Q: The target is a cyclic nucleotide-binding protein from Beijerinckia.

Target sequence: MGLDETIDDLSLNPAFAGFDRAALRKLAQCAEARLFLPREILFRQGDPSHGSFLITTGSLQLSRGVGDAAMHAHVGRGTLVGTKALLMPIPRPVTATARETTSALFISRHVFQTILQNFPSGAAAMQEVLIQALRDMMQDFRMTTFRDAA

Starting minibinder: MKKKSKDELVEEDISKIRELFLAQDEIIAYFAKNPKNKDSKELFFVLIAYIETGNYKEVIRLLRRFRR

Backbone model:
């Protein structure tokens, strides 16, 4: 995958809404390419996190829990897996397993913080995106309540 | 008055983002466990007011008191 194609994939991700192309280029250049074969595990639920993965080709299964209560989801190209891990050293909330040969870019928390320091408008924009998402979620809760009361 | 450096201003923004992630987690957890509390106009007003004034730690504090 070429650098321009990677920048385009990054630009479409909401996490990077406030990043100009120079910031996205630097992020793409500092990311580390990773390759996973089918059934290889990228990380397990509970593992310490050091960054996030942008899927460039292929797909992952994300899973949580055990036995019959286990929950699964599939994600593909353009998905940024573990967005919170870019800024917080949280345990991985899910296990990520490659469903097929999958390439990804690993963006470390250190790289991301350096990018924000060099391109500070990104942090402010990310805060605004998160505030709006939270407003929308709270409004959705209230609308569901009124609809059910009818 | 001492002017904050560019690095200090970015770190403040990053700290606010972390608080927002934590507040979001607390809101999701609270309403998943307490779906009927969506009718509480007082709770929604307080949460919205904290969010609009940047007091994200207060959202976390408030909702953690109800988790037990």
């Amino acid at each position: 995958m070429g650098l321009d194609e990677t920048i385009d994939d990054l630009s479409l991700n909401p996490a990077f809404a406030g990043f100009d192309r120079a910031a996205l280029r630097k992020l793409a250049q500092c990311a580390e390419a990773r390759l996973f074969l089918p059934r290889e595990i990228l990380f397990r639920q509970g593992d310490p996190s050091h960054g996030s993965f942008l899927i460039t080709t292929g797909s992952l299964q994300l899973s949580r829990g055990v036995g019959d209560a286990a929950m699964h989801a599939h994600v593909g190209r353009g998905t940024l897996v573990g967005t919170k891990a870019l800024l917080m050293p949280i345990p991985r909330p899910v296990t990520a397993t490659a469903r097929e040969t999958t390439s990804a870019l690993f963006i470390s928390r250190h790289v991301f913080q350096t990018i924000l320091q060099n391109f500070p408008s990104g942090a402010a924009a990310m805060q605004e995106v998160l505030i709006q998402a939270l407003r929308d979620m709270m409004q959705d809760f209230r609308m569901t309540t009124f609809r059910d009361a009818a | 008055m001492k002017k904050k450096s560019k690095d200090e201003l970015v770190e403040e923004d990053i700290s606010k983002i972390r608080e927002l992630f934590l507040a979001q987690d607390e809101i999701i957890a609270y309403f998943a466990k307490n779906p009927k509390n969506k009718d509480s106009k007082e709770l929604f007003f307080v949460l919205i007011a904290y969010i609009e004034t940047g007091n994200y730690k207060e959202v976390i504090r408030l909702l953690r008191r109800f988790r037990r």

A: Every structure and outcome here is a computed view of the interface, not a laboratory measurement.

Q: Does the binder's L20→G variant bind more tightly or more loosely than the starting design?

A: Far more loosely, by prediction. In the first helix, L20 rests against target Q127 and I131. Glycine removes that side chain and tends to destabilize helices, either of which could explain why no reliable pose emerges. The starting design remains the parent.

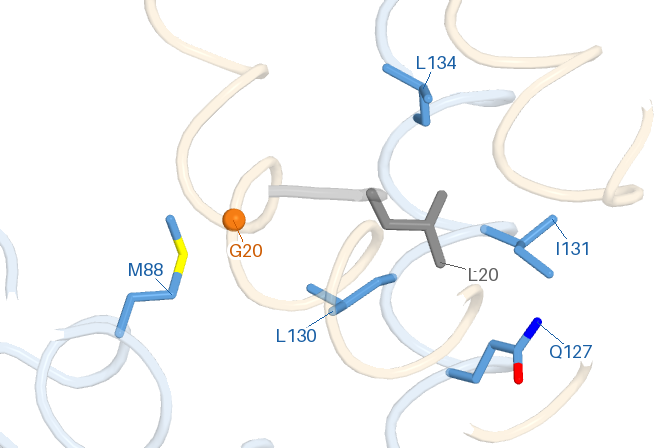
L20→G overlaid on the parent's pose near target Q127, L130 and I131, with the old side chain gray, the new one orange and target residues blue. The close-ups each come from a single predicted structure, whose polar contacts are dashed; some don't hold up in repeat predictions, and the text doesn't count them.

Q: In what direction, if any, does D13→N/R18→I/F44→Y/E52→S move binding?

A: Predicted binding stays about level, so the parent is kept. N13 adds target A124 to its contact with A123, and Y44 trades target F141 for F146. I18 still touches target M88 but loses arginine's hydrogen bond to the L87 backbone, while S52 gives up a salt bridge with target R135. Gains and losses may cancel.

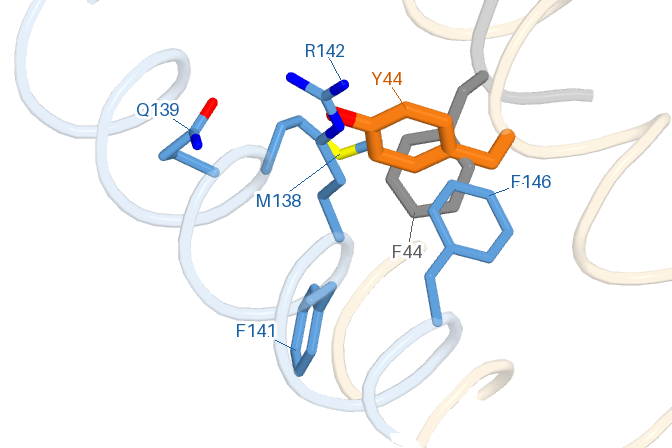
F44→Y beside target M138, F141, R142 and F146.

Q: Does V10→M/I14→F/R18→L/F31→W lose or gain affinity?

A: It loses a great deal of predicted affinity and has no dependable pose. In the parent, V10 and I14 meet target L116, R18 hydrogen-bonds to the target L87 backbone, and F31 lies against target F141. Larger side chains may crowd the first helix's contact face, but no single substitution can be blamed.

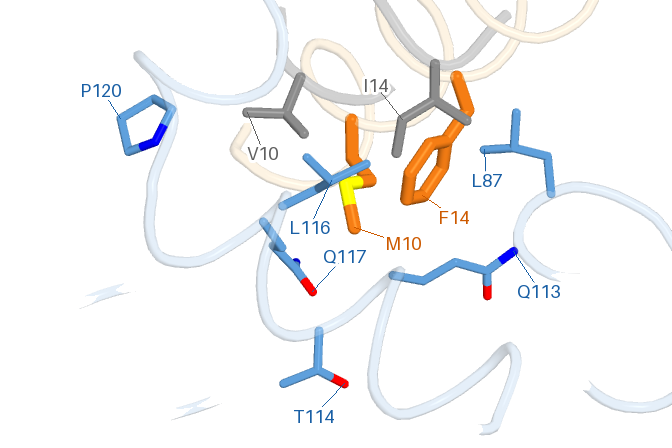
V10→M and I14→F near target L116, Q117 and P120.

Q: True or false: Y30→Q strengthens binding.

A: True, predicted binding improves, and this variant becomes the parent. Y30 has no stable target contact, whereas Q30 reaches target F141. The pose also shifts: binder I14 and F21 gain target L87, and L20 gains target L134, while Q24 and I27 leave L134 and I28 leaves target M137. The benefit may come from this reseating more than from glutamine's own contact.

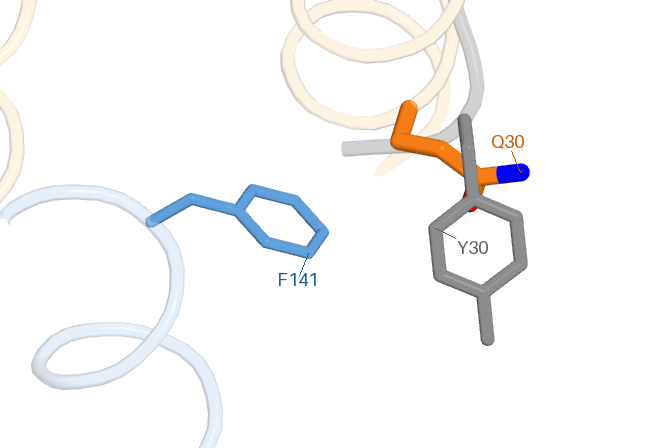
Y30→Q beside target F141.

Q: Does K6→L improve affinity?

A: No, predicted affinity drops. Near the start of the first helix, lysine and leucine both touch target P120, so the contacts do not explain the decline.

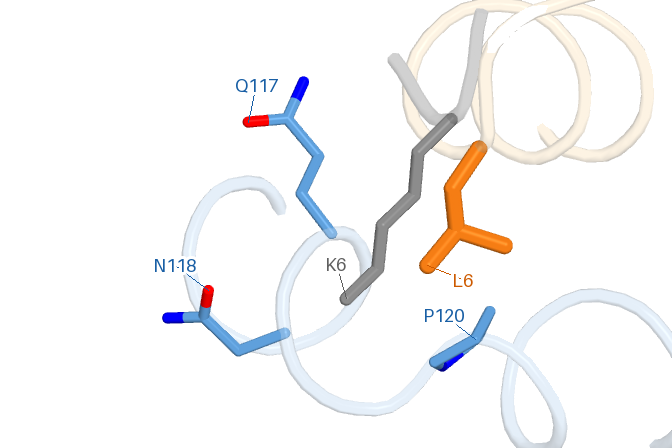
K6→L near target Q117, N118 and P120.

Q: Is K6→H/R18→S/Q24→W/Y56→L tighter or looser than the parent?

A: Much looser in the prediction, with no trustworthy placement. The parent's K6 touches target P120, R18 engages target L87 and M88, Q24 meets target M137, and Y56 in the third helix lies on target L130 and A133. Shrinking positions 18 and 56 may leave gaps, and tryptophan may crowd position 24, but these effects cannot be separated.

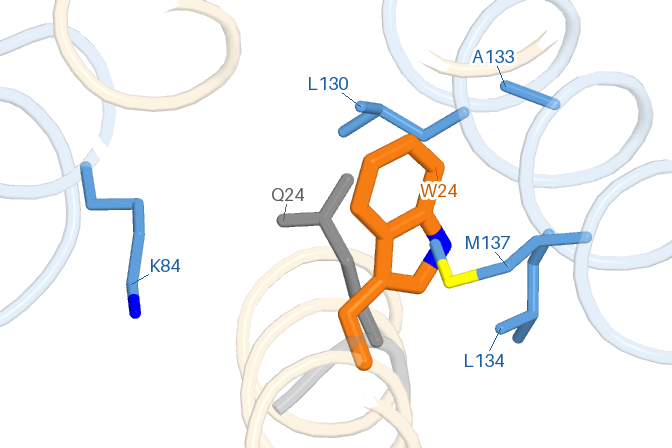
Q24→W near target K84, L130, L134 and M137.

Q: Which way, if any, does E52→I move binding?

A: Sharply downward, as modelled, and the pose becomes uncertain. In the current parent, E52 on the second helix nestles against target V81, G82, P93 and V94, with backbone hydrogen bonds to G82 and T83. Isoleucine branches close to the backbone and may obstruct that approach. Serine was tolerated here among other substitutions, but before the pose shifted.

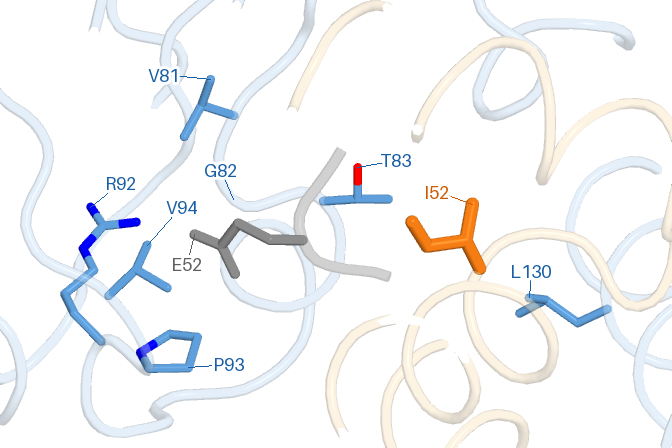
E52→I overlaid on the parent's pose near target G82, T83, P93 and V94.

Q: Does F21→E gain affinity or lose it?

A: It is predicted to lose heavily, and no clear pose remains. F21 sits among target K84, L87, M88 and L130. Although glutamate could in principle pair with the lysine, it probably fits poorly in this mostly hydrophobic patch and cannot replace the ring's packing.

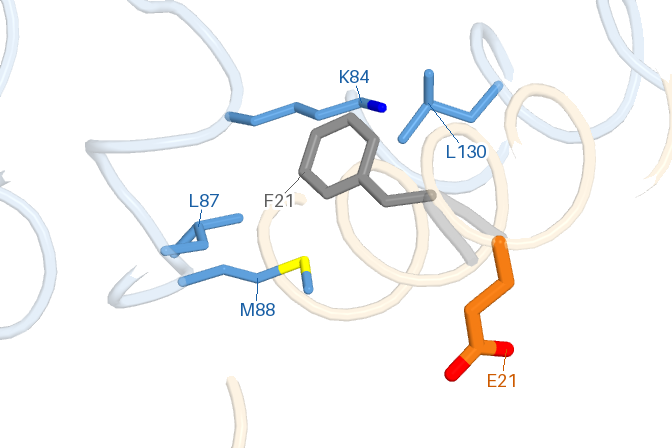
F21→E overlaid on the parent's pose among target K84, L87, M88 and L130.

Q: True or false: R68→Q strengthens binding.

A: False; predicted binding is essentially unchanged, and the parent stays. The binder's last residue loses a backbone hydrogen bond to target R147 and finds no lasting replacement. That bond between chain ends probably contributes little.

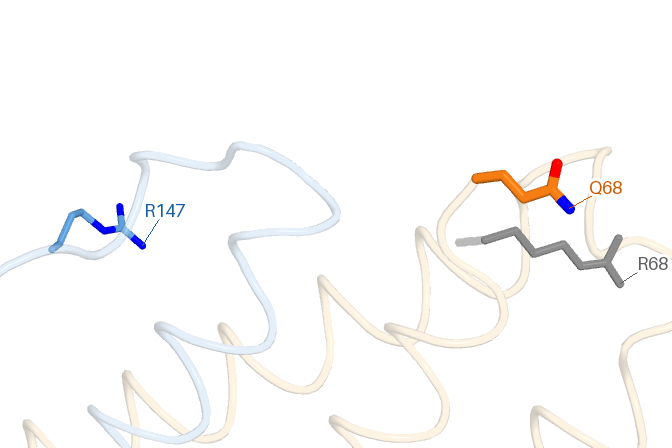
R68→Q near target R147.

Q: Is affinity improved by F21→I?

A: No, computed affinity falls steeply, with no convincing pose. Isoleucine is hydrophobic, but smaller and differently shaped than the ring lying across target K84, L87, M88 and L130. Together with the glutamate result, this suggests the site needs phenylalanine's shape as well as its nonpolar character.

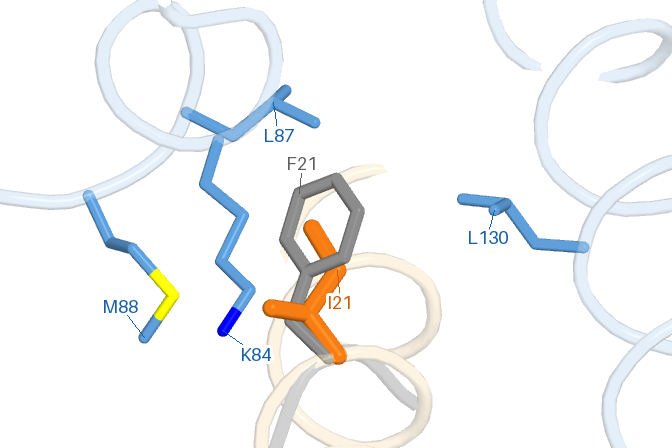
F21→I among target K84, L87, M88 and L130.

Q: Does G54→L tighten or loosen binding?

A: It is predicted to loosen it. G54, in the loop between the second and third helices, only grazes target P14 and T83. Leucine presses on both and on target A15, but binder F21 loses target L87. The added bulk may nudge the binder out of place, or the turn may need glycine's flexibility.

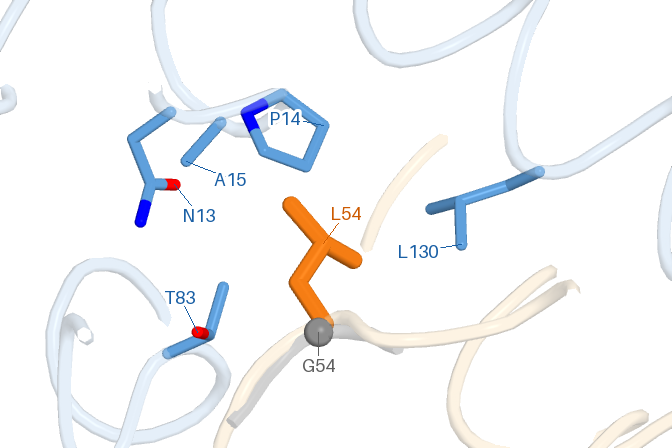
G54→L near target P14, A15 and T83.

Q: In what direction does V10→L move binding, if at all?

A: Upward, by prediction, making this the new parent. Leucine touches the same target residues as valine: L116, Q117 and P120. Its longer reach and greater helix preference may seat the first helix better. Elsewhere, binder F21 gains target M126, Y56 gains target M137, and I27 moves from M137 to L134, while I14 loses target L87 and L20 loses target L134.

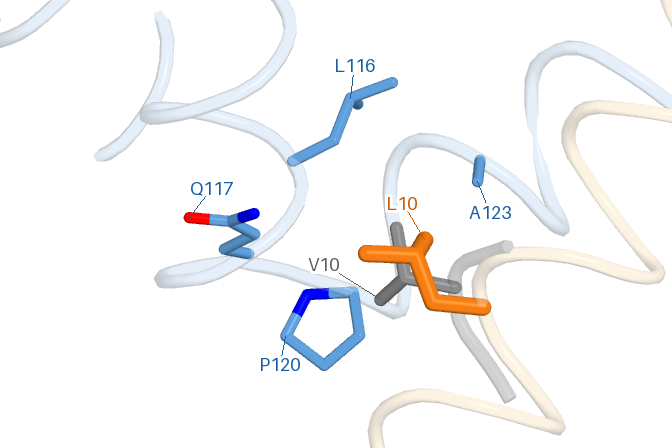
V10→L beside target L116, Q117 and P120.

Q: Does F31→I lose or gain affinity?

A: It loses predicted affinity. Isoleucine still touches target F141, but cannot offer ring-to-ring packing. Binder F21 also loses target M126 and Y56 loses target M137, suggesting that the ring helps position the wider interface.

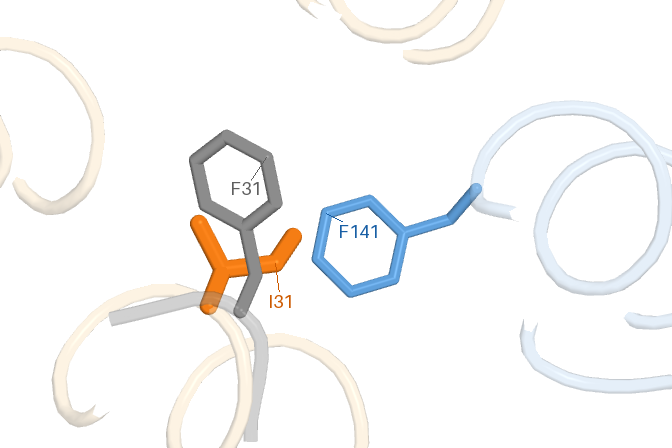
F31→I beside target F141.

Q: True or false: R18→F/L20→F/F45→D/R67→N strengthens binding.

A: False; modelled binding is far weaker, with no settled pose. The parent's F45 lies against target strand residues L62, S63, R64, M71, H72 and A73, plus V94. Putting a small, charged aspartate there is a plausible cause. However, the variant also replaces R18 beside target L87, L20 against target L130 and I131, and R67 beside target D140.

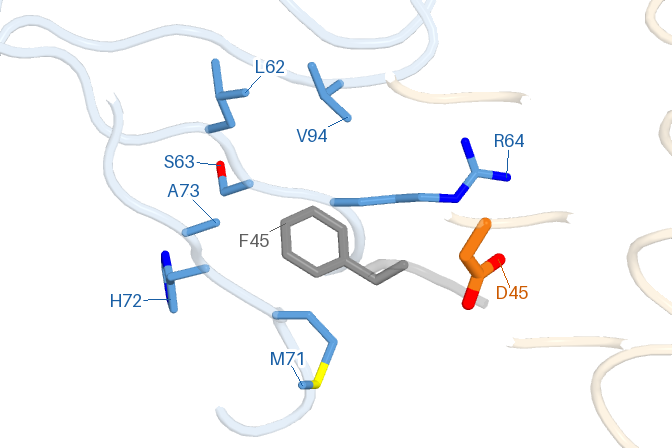
F45→D overlaid on the parent's pose near target L62, R64, M71, A73 and V94.

Q: Does K6→I/L20→W/E52→N/G54→A improve affinity?

A: No, predicted affinity drops greatly, and the binder cannot be placed reliably. In the parent, K6 and G54 only brush the target, whereas L20 meets target L130 and I131 and E52 hydrogen-bonds to target G82 and T83. Disturbing those closer fits may matter most, though nothing isolates the cause.

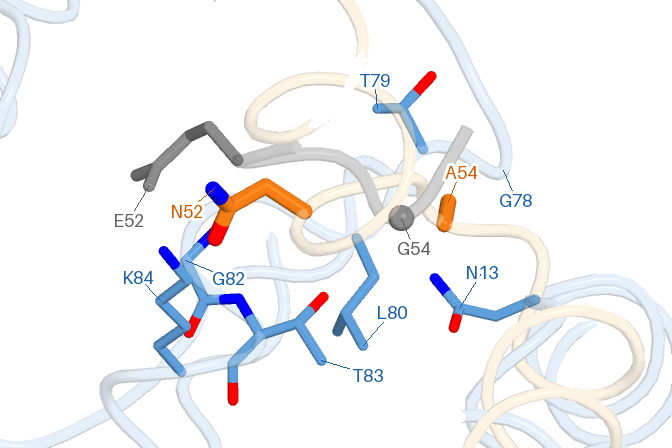
E52→N and G54→A overlaid on the parent's pose near target N13, T79, G82 and T83.

Q: Does D13→H/I27→L/F66→Y/R68→D bind more tightly or more loosely?

A: More tightly in the prediction, so all of these substitutions carry forward. H13 keeps the contact with target A123 and the hydrogen bond to Q127, and adds A124. Position 27 moves from target L134 and M138 to M137 and F141, while binder Q24 loses M137. Positions 66 and 68 make no consistent contact before or after. Better packing along the target's helix is a reasonable guess, but the credit belongs to the set.

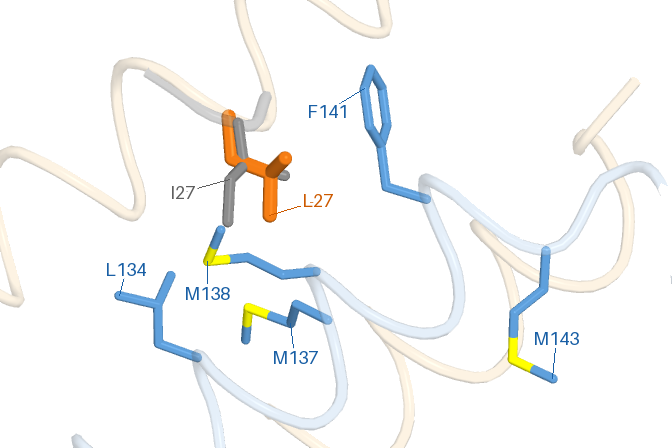
I27→L near target L134, M137, M138 and F141.

Q: Which way, if any, does F21→W/E52→D/V59→A/I60→R move binding?

A: Downward, as computed. W21 reaches target T83 and L87 as well as the old ring's neighbors, and R60 forms salt bridges with target D136 and D140. Yet positions 59 and 60 both lose target M137, D52 loses the T83 hydrogen bond and P93 contact, and binder I17 leaves target L130. The new interactions apparently do not repay the losses.

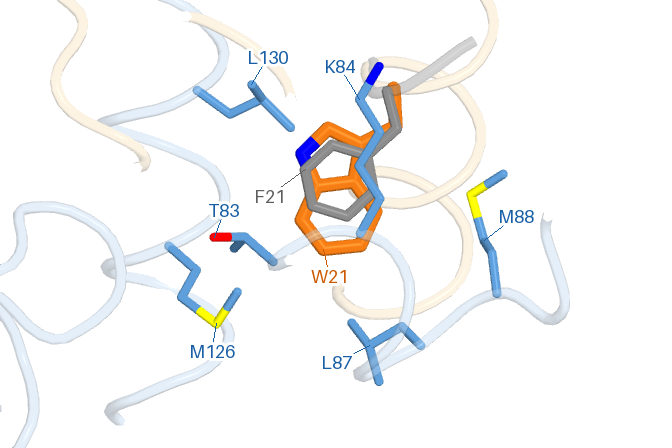
F21→W among target T83, K84, L87, M88, M126 and L130.

Q: Does H13→D/F45→R/I48→Y/Y56→W gain or lose affinity?

A: It loses a large amount of predicted affinity. R45 keeps only target M71 from phenylalanine's broad patch, and puts a positive charge near target R64. D13 loses target A124, Y48 adds target V94, and W56 trades target A133 and M137 for A15 and V129. Lost packing at position 45 is a likely contributor, but is not tested alone.

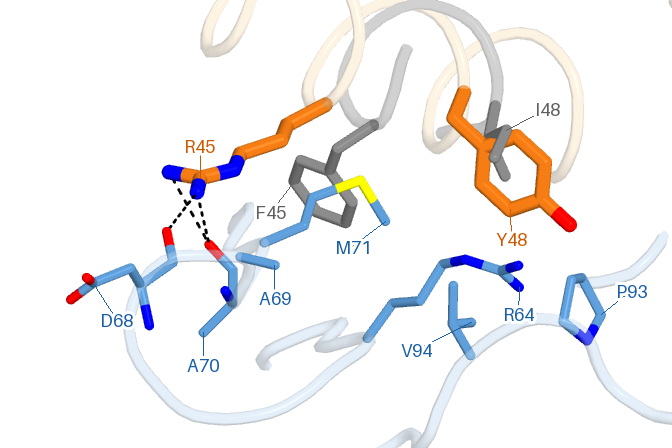
F45→R and I48→Y near target R64, M71, P93 and V94.

Q: True or false: L20→I strengthens binding.

A: False; predicted binding is about the same, so the parent stays. Isoleucine keeps target L130 and I131 and adds L134, while binder I17 loses target A123 and F21 loses target M126. Unlike glycine, a similarly sized hydrophobic side chain seems to serve here.

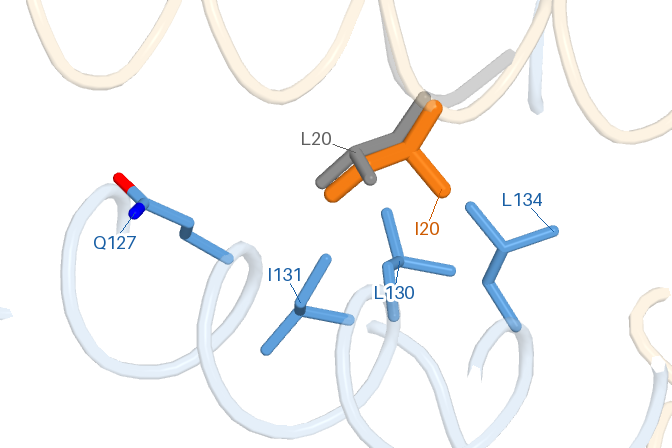
L20→I beside target L130, I131 and L134.

Q: Which design is best overall?

A: The one carrying V10→L/D13→H/I27→L/Y30→Q/F66→Y/R68→D. It is predicted to bind far better than the start, with a confidently modelled interface.

Its sequence: MKKKSKDELLEEHISKIRELFLAQDELIAQFAKNPKNKDSKELFFVLIAYIETGNYKEVIRLLRRYRD

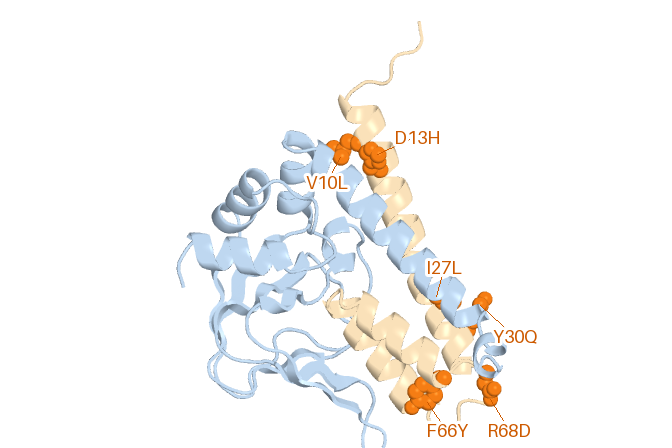
The final complex, with the target pale blue, the binder pale orange and side chains that differ from the start as orange spheres.

Q: What does this target want from a binder?

A: The predictions favor a first helix with a well-fitted hydrophobic face: leucine at 10 against target L116 and P120, leucine or isoleucine at 20 against target L130 and I131, phenylalanine at 21 by target M88 and M126, and phenylalanine at 31 against target F141. Binder I17 and L27 extend that face, bordered by polar contacts from H13, R18 and D25. Glutamine is favored over tyrosine at 30, though it makes no steady contact in the final model.

The other helices supply F45 against the target's strands, E52 close to the target's G82 and T83 backbone, and Y56, V59 and I60 around target M137. Support for keeping F45 and that last group comes only from the modelled contacts and combined substitutions.

The predictions disfavor glycine at 20, glutamate at 21, isoleucine at 21, 31 or 52, and leucine at 6 or 54, and they caution against charge at 45. Extra contacts or hydrophobicity help only when they appear to suit the fit of the whole interface.